Client: The target is the polymerase nucleotidyl transferase domain-containing protein from the Rhizobium/Agrobacterium group: MTTRLDRRQVIERLRDDAEAVRSCGATSLYVYGSVARDEAVTTSDIDLFIDYDPASRFNAFDLIGIKLMLEKHLETPVDITTRDGLHPQLKASIEASAVRVF

The starting nanobody, numbered sequentially, is: QVQLVESGGGPVEAGGSLRLSCAASGRTDSNHGMAWFRQAPGKEREFLSVLFWRVDVASIADSVKGRFTMSRDPAKITVYLQMNGLKPEDTAVYYCAAENGRSRYSVSSPEGYVDWGQGTQVTVSS

Predicted complex (target, then binder):
Amino acid sequence: MTTRLDRRQVIERLRDDAEAVRSCGATSLYVYGSVARDEAVTTSDIDLFIDYDPASRFNAFDLIGIKLMLEKHLETPVDITTRDGLHPQLKASIEASAVRVF
Amino acid sequence: QVQLVESGGGPVEAGGSLRLSCAASGRTDSNHGMAWFRQAPGKEREFLSVLFWRVDVASIADSVKGRFTMSRDPAKITVYLQMNGLKPEDTAVYYCAAENGRSRYSVSSPEGYVDWGQGTQVTVSS
């Protein structure tokens, strides 16, 4: 039987890393998908998107680094992208249901 | 335009250890990732590890996982490659590399790195 991932616990753990995520140039962090709906199990990926300052030095390496840091700390696979990287057909629904971490 | 200087290579007996250093200077504020590669004679460059500078997380290639580790000294803009349990197969020139922006290449691809050191030779005797 697969143990459920508690949304509140996930968000609290993500907030513990907020300063590191901001230092890379992110201005916001959102969770969506099964964690945002409070339906996640321990085999679920944690789905995230960020905003970033386009004038900053934020780049693809920073996004990969954030992914790996969060996977290490959460001990769970993380799928992270930018808001512009959300699938166009799903973007509006994802934004409507996403939960803001910071 | 980051200048990279590797050091710490040399001869070592099989089973031994070496610690390589790569010091970065110049325009280091755009450096988000630093990597180690190696190249044995007649072979292509092999990815070993990358450190994601801003979050201080390293990824290590499977071929050396458990023997090699990567770390940094943030005060000096320096990364290290700690190599334990060295084997004759580890004989190669070891290169430090830095990425410079929004590359579409994977982190293990040499094409994603634009600044390279001149390399340091590691020779492991049996």
């Amino acid at each position: 039987m697969t143990t459920r991932l508690d949304r509140r616990q996930v968000i609290e753990r993500l907030r513990d890393d907020a300063e590191a995520v901001r230092s890379c140039g992110a201005t916001s962090l959102y969770v969506y998908g099964s964690v945002a709906r409070d339906e996640a199990v321990t085999t679920s990926d944690i789905d995230l998107f960020i905003d970033y300052d386009p004038a900053s030095r934020f780049n693809a390496f920073d996004l990969i680094g954030i992914k790996l840091m969060l996977e290490k700390h959460l001990e769970t696979p993380v799928d992270i992208t930018t808001r512009d990287g959300l699938h166009p057909q799903l973007k509006a629904s994802i934004e409507a249901s996403a939960v803001r971490v910071f | 335009q980051v200048q990279l200087v590797e050091s710490g290579g040399g001869p070592v007996e099989a089973g031994g250890s070496l610690r390589l250093s790569c010091a970065a200077s110049g325009r280091t504020d755009s450096n988000h990732g630093m990597a180690w590669f190696r190249q044995a004679p007649g072979k292509e460059r092999e990815f070993l590890s990358v450190l994601f500078w801003r979050v201080d997380v390293a990824s290590i290639a499977d071929s050396v996982k458990g023997r090699f580790t990567m770390s940094r000294d943030p005060a000096k803009i320096t990364v290290y490659l700690q190599m334990n349990g060295l084997k004759p197969e580890d004989t190669a020139v070891y290169y430090c590399a830095a990425e410079n922006g929004r590359s579409r290449y994977s982190v293990s691809s040499p094409e994603g790195y634009v600044d390279w050191g001149q390399g340091t030779q590691v020779t492991v005797s049996s």

Consultant: The structures and binding effects are all computed predictions that await experimental testing.

Client: What happens with Asp29Glu and Arg54Val in the nanobody?

Consultant: Asp29 in CDR1 has no steady target contact, while Arg54 in CDR2 hydrogen-bonds to the backbone of target Cys24 and forms a salt bridge with target Asp62. The variant is a far poorer predicted binder, with no reliable pose. Losing arginine's polar contacts is the likely cause, though neither replacement is isolated here.

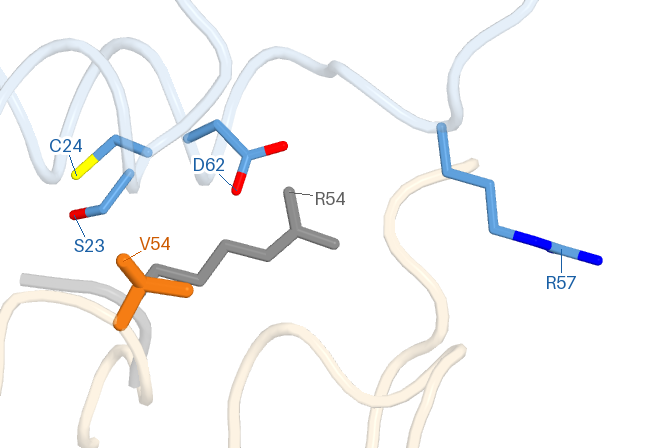
Arg54Val near target Cys24 and Asp62, with the old side chain gray, the new one orange and target residues blue. Here and below, any dashes link polar atoms that lie close in one sampled model; the text counts only contacts that most of the models share.

Client: What about Asp29Asn with Val55Pro?

Consultant: Val55 in CDR2 rests against Gly65 and Met69 on a target helix. This too is a much poorer predicted binder, and its placement is uncertain. Proline may distort CDR2 by restricting its backbone.

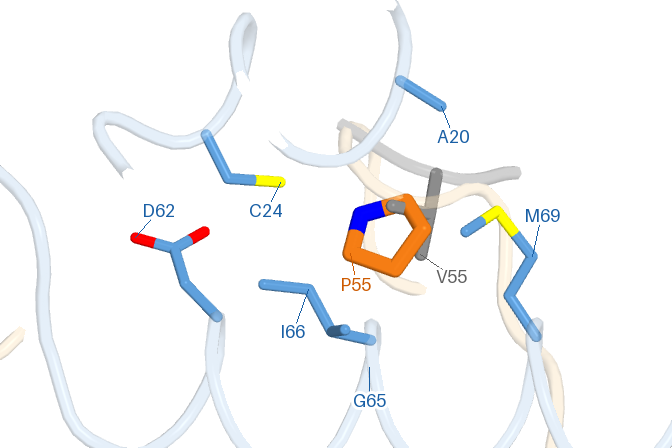
Val55Pro, overlaid on the earlier pose, near target Gly65 and Met69.

Client: And Asp29Asn with Tyr113Lys?

Consultant: Tyr113 in CDR3 lies against target Phe61. The pair makes a far poorer predicted binder that cannot be confidently positioned. Charged lysine is probably an unsuitable partner for that exposed hydrophobic ring.

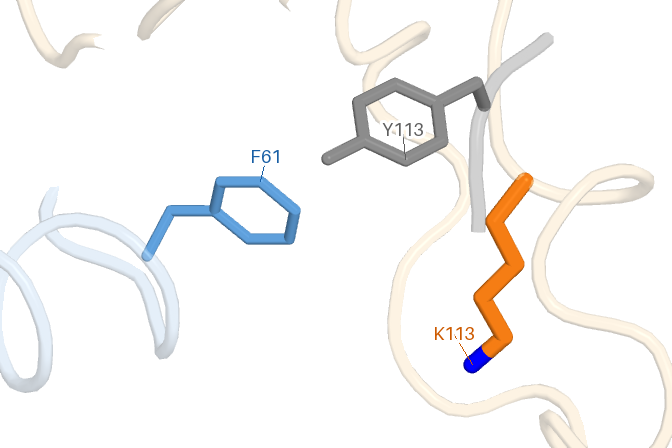
Tyr113Lys, overlaid on the earlier pose, beside target Phe61.

Client: How do Val55Tyr and Glu99Val fare?

Consultant: Val55 meets the target helix, and Glu99 in CDR3 hydrogen-bonds to target Asn59 and touches target Phe61. The result is a much poorer predicted binder, without a dependable pose. Tyrosine may crowd the helix, and valine cannot supply glutamate's hydrogen bond.

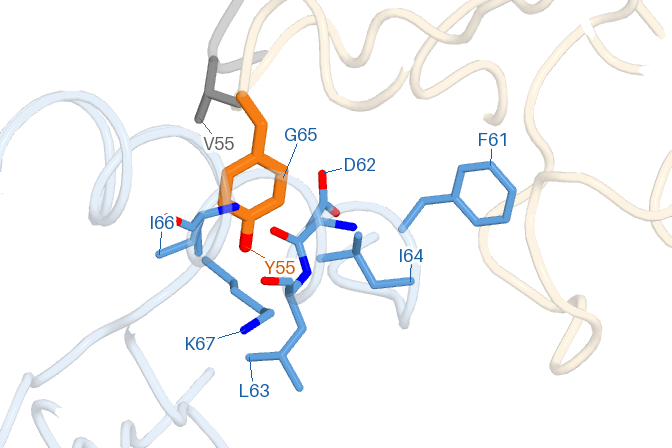
Val55Tyr, overlaid on the earlier pose, near target Gly65 and Ile66.

Client: What do Gly33Phe and Phe52Thr do?

Consultant: Gly33 in CDR1 grazes target Phe61, while Phe52 in CDR2 spans target Phe61, Ile64, Gly65 and Leu68. The replacements yield a far poorer predicted binder with no clear placement. Threonine probably covers too little of this hydrophobic patch, and a ring at 33 may not fit.

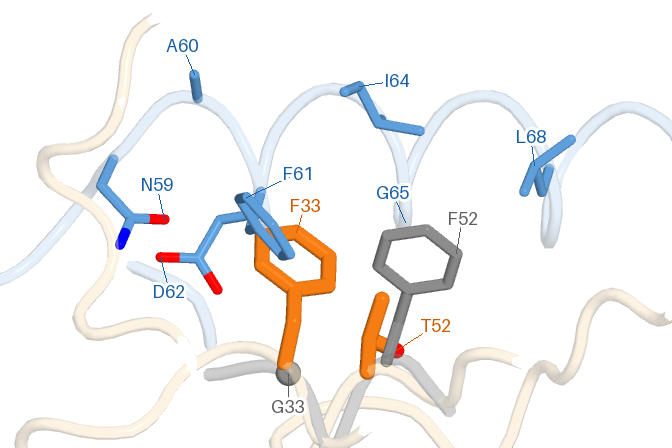
Phe52Thr and Gly33Phe, overlaid on the earlier pose, near target Phe61, Ile64 and Leu68.

Client: What about Ser30Tyr with Glu99Ile?

Consultant: Ser30 in CDR1 just reaches target Arg57, and Glu99 bonds to target Asn59. Again the variant is a much poorer predicted binder, its pose unresolved. A nonpolar residue at 99 may leave Asn59 short of a partner, though the tyrosine could also contribute.

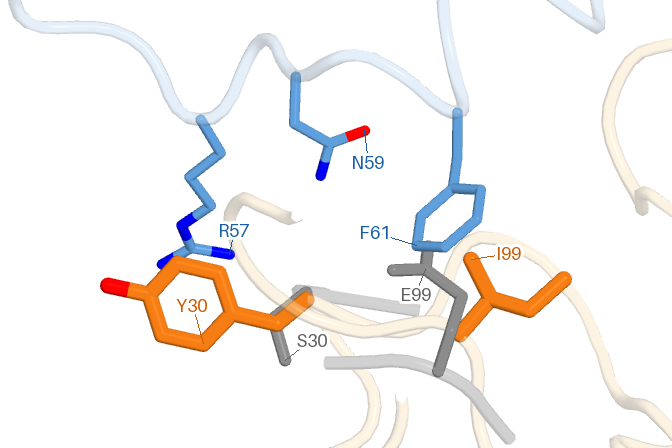
Glu99Ile and Ser30Tyr near target Arg57, Asn59 and Phe61.

Client: And His32Arg alone?

Consultant: His32 in CDR1 hydrogen-bonds to target Asn59, Asp62 and the backbone of Arg57. With arginine, the nanobody is a poorer predicted binder. No trustworthy pose emerges, but compact histidine plausibly fits this polar cluster better.

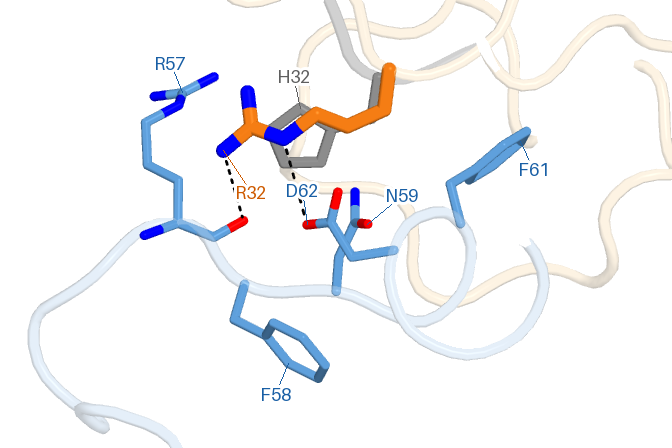
His32Arg among target Arg57, Asn59 and Asp62.

Client: What follows from Ser30Asp and Val107Pro?

Consultant: Ser30 skims target Arg57, and Val107 in CDR3 touches target Phe61. This variant is a better predicted binder and becomes the baseline. Asp30 forms a salt bridge with Arg57, while Pro107 reaches target Ile64 as well as Phe61. Either the charge pairing or the wider hydrophobic contact could explain the gain.

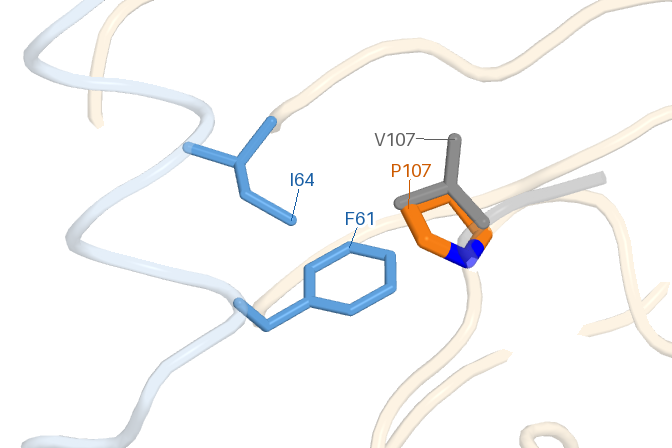
Val107Pro beside target Phe61 and Ile64.

Client: What does Arg102Asp do to that baseline?

Consultant: Arg102 in CDR3 only brushes target Asn59. The replacement gives a better predicted binder and is carried forward. Asp102 has no steady target contact, and a backbone hydrogen bond from nanobody Asn100 to target Arg57 disappears, so the contacts do not explain the gain.

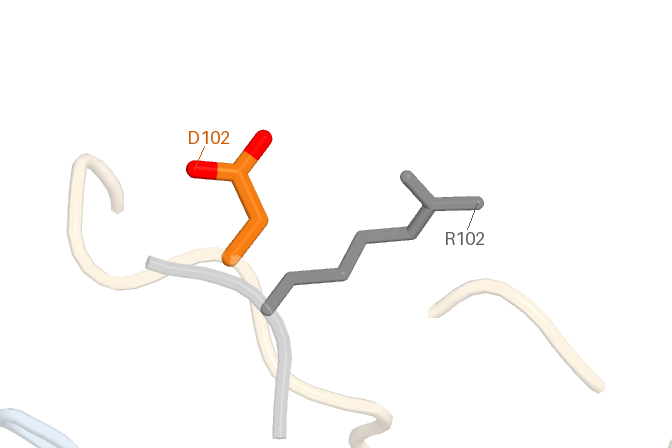
Arg102Asp, with no target residue close enough to draw.

Client: How about His32Arg with Val55Thr?

Consultant: His32 bonds to the target's polar cluster, and Val55 meets its helix. This is a poorer predicted binder than the baseline. Arg32 forms a salt bridge with target Asp62, Thr55 bonds to the backbone of target Gly65, and hydrogen bonds appear elsewhere. However, Arg32 loses histidine's bond to target Asn59 and sits near the target's positively charged Arg57, which may outweigh those additions.

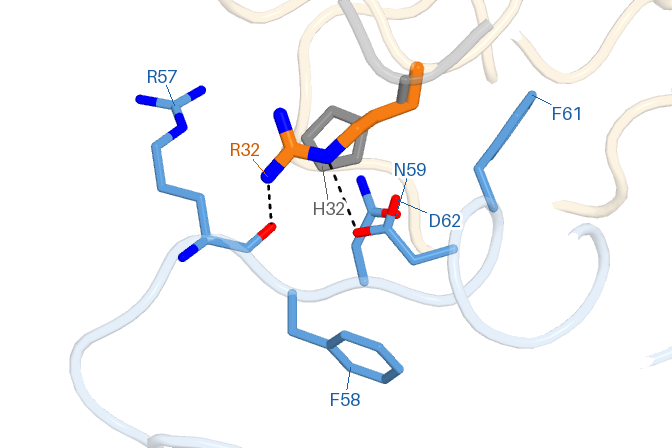
His32Arg near target Arg57, Phe61 and Asp62.

Client: And Val55His with Gly101Asn?

Consultant: Val55 contacts target Gly65 and Met69, while Gly101 in CDR3 lightly touches target Asn59. The combination is a far poorer predicted binder, lacking a reliable pose. Histidine, like tyrosine, may be too bulky at 55, or CDR3 may need glycine's flexibility.

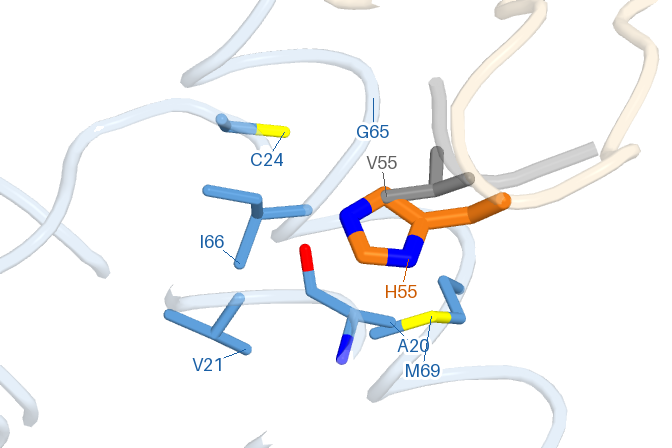
Val55His, overlaid on the earlier pose, near target Cys24, Gly65 and Met69.

Client: What does Asp29Glu do by itself?

Consultant: In this baseline, the backbone of Asp29 hydrogen-bonds to target Arg57. The variant is about as good a predicted binder and is not kept. Glu29 has no steady contact, suggesting that bond matters little. This also points to Arg54Val as the likely problem in their earlier pairing.

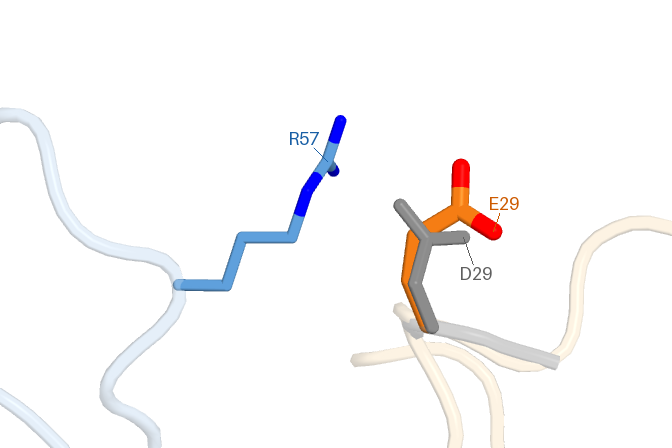
Asp29Glu near target Arg57.

Client: What about Asn100Gly and Gly112Ala?

Consultant: Neither CDR3 residue has a steady target contact in the baseline. Together the replacements make a better predicted binder, which becomes the new baseline. Ala112 now lies against target Phe61, while Gly100 stays out of steady contact. The added methyl group may help enclose the ring, though glycine could also ease the loop's shape.

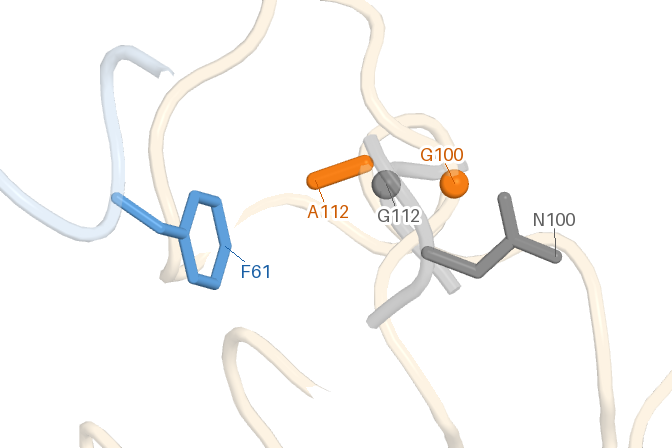
Gly112Ala and Asn100Gly, shown with target Phe61.

Client: How do His32Arg and Val55Thr fare on this baseline?

Consultant: His32 still bonds to target Arg57, Asn59 and Asp62, and Val55 still meets the helix. Once more the pair is a poorer predicted binder. The salt bridge to target Asp62 and the bond to target Gly65 return, but so do the likely liabilities, a lost Asn59 bond and like charge beside Arg57.

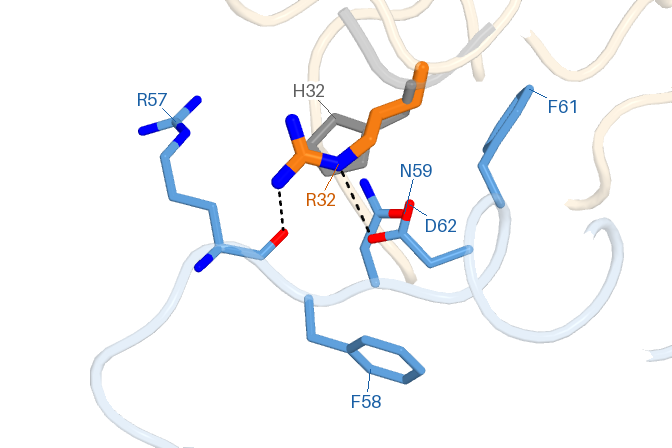
His32Arg beside target Arg57, Asn59 and Asp62.

Client: What does Ser108Thr do?

Consultant: Ser108 in CDR3 makes no lasting target contact. The variant is a comparable predicted binder, so serine stays. Thr108 also lacks a steady contact, which probably explains why so little changes.

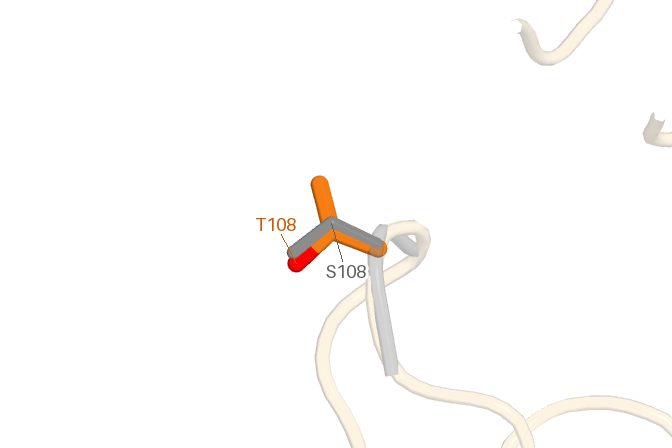
Ser108Thr, with no target residue close enough to draw.

Client: And His32Arg with Ser109Ala?

Consultant: His32 hydrogen-bonds to target Arg57, Asn59 and Asp62, while Ser109 in CDR3 has no steady target partner. This variant is a much poorer predicted binder than the baseline. Arg32 again pairs with target Asp62 near target Arg57, and Ala109 gains no contact. Arginine probably contributes, but the contacts do not account for the size of the drop.

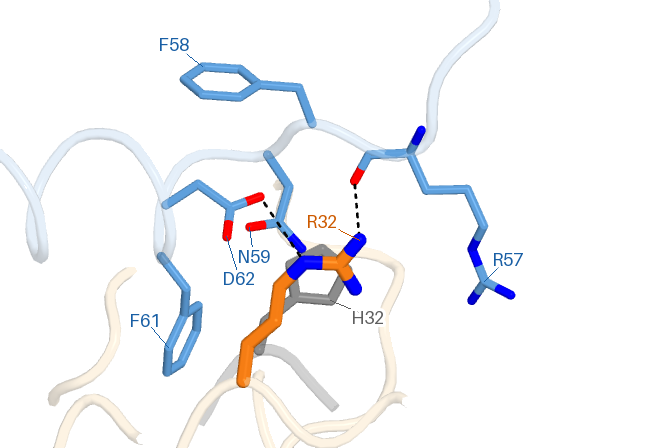
His32Arg near target Arg57, Asn59, Phe61 and Asp62.

Client: What about His32Arg with Glu99Ala?

Consultant: Both original residues hydrogen-bond to target Asn59. Replacing them gives a far poorer predicted binder. Ala99 still touches target Phe61 and Arg32 pairs with target Asp62, but both Asn59 bonds vanish, and nanobody Asp30 stops resting against target Arg57. Disruption of this polar network is the likely cost.

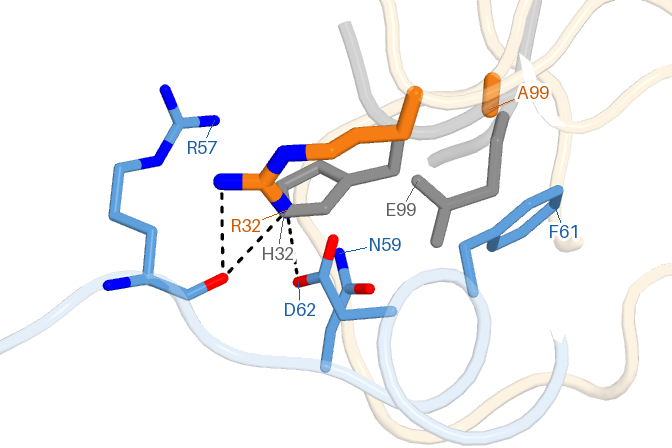
His32Arg and Glu99Ala near target Arg57, Asn59, Phe61 and Asp62.

Client: And Val55Thr with Tyr105Gly?

Consultant: Val55 touches target Gly65 and Met69, while Tyr105 in CDR3 has no steady contact. As a predicted binder the variant is about level with the baseline, which stands. Thr55 adds a bond to the Gly65 backbone and contact with target Ile66, and Gly105 grazes target Phe61. Valine-sized threonine seems tolerated, implicating His32Arg in their shared variants.

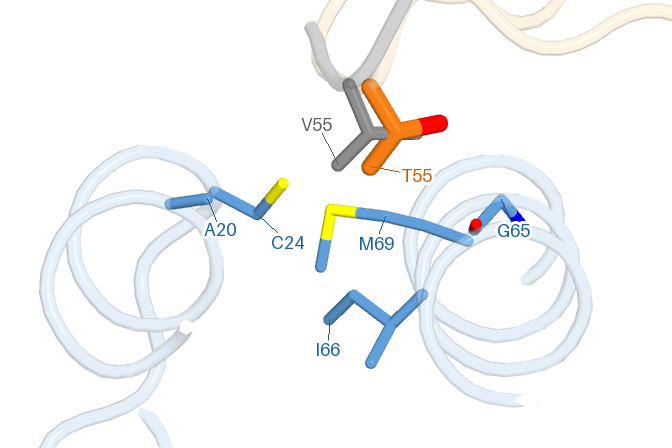
Val55Thr near target Gly65, Ile66 and Met69.

Client: Which design is best overall?

Consultant: The one carrying Ser30Asp, Asn100Gly, Arg102Asp, Val107Pro and Gly112Ala. It is a far better predicted binder than the start, with a moderately confident interface. Its sequence is: QVQLVESGGGPVEAGGSLRLSCAASGRTDDNHGMAWFRQAPGKEREFLSVLFWRVDVASIADSVKGRFTMSRDPAKITVYLQMNGLKPEDTAVYYCAAEGGDSRYSPSSPEAYVDWGQGTQVTVSS

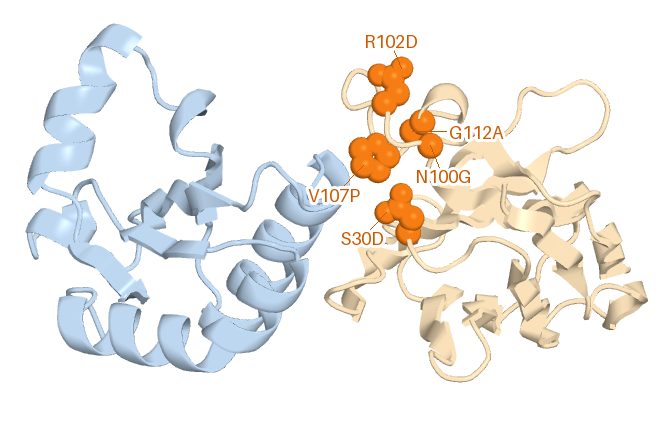
The final complex, with the target pale blue, the nanobody pale orange and side chains that differ from the start as orange spheres.

Client: What does this target want from a binder?

Consultant: The predictions favor hydrophobic cover for target Phe61 and its helix, supplied by nanobody Phe52, Pro107, Ala112 and Tyr113, with compact Val55 and Val57 against target Met69. They also favor matched polar partners: nanobody His32 and Glu99 for target Asn59, Arg54 for target Asp62, and Asp30 for target Arg57. Aspartate is preferred to arginine at 102, for unclear reasons.

They disfavor arginine at 32 despite its salt bridge. On the weaker evidence of paired replacements, they also disfavor proline or bulky rings at 55, nonpolar residues at 99, and giving up Phe52, Arg54 or Tyr113.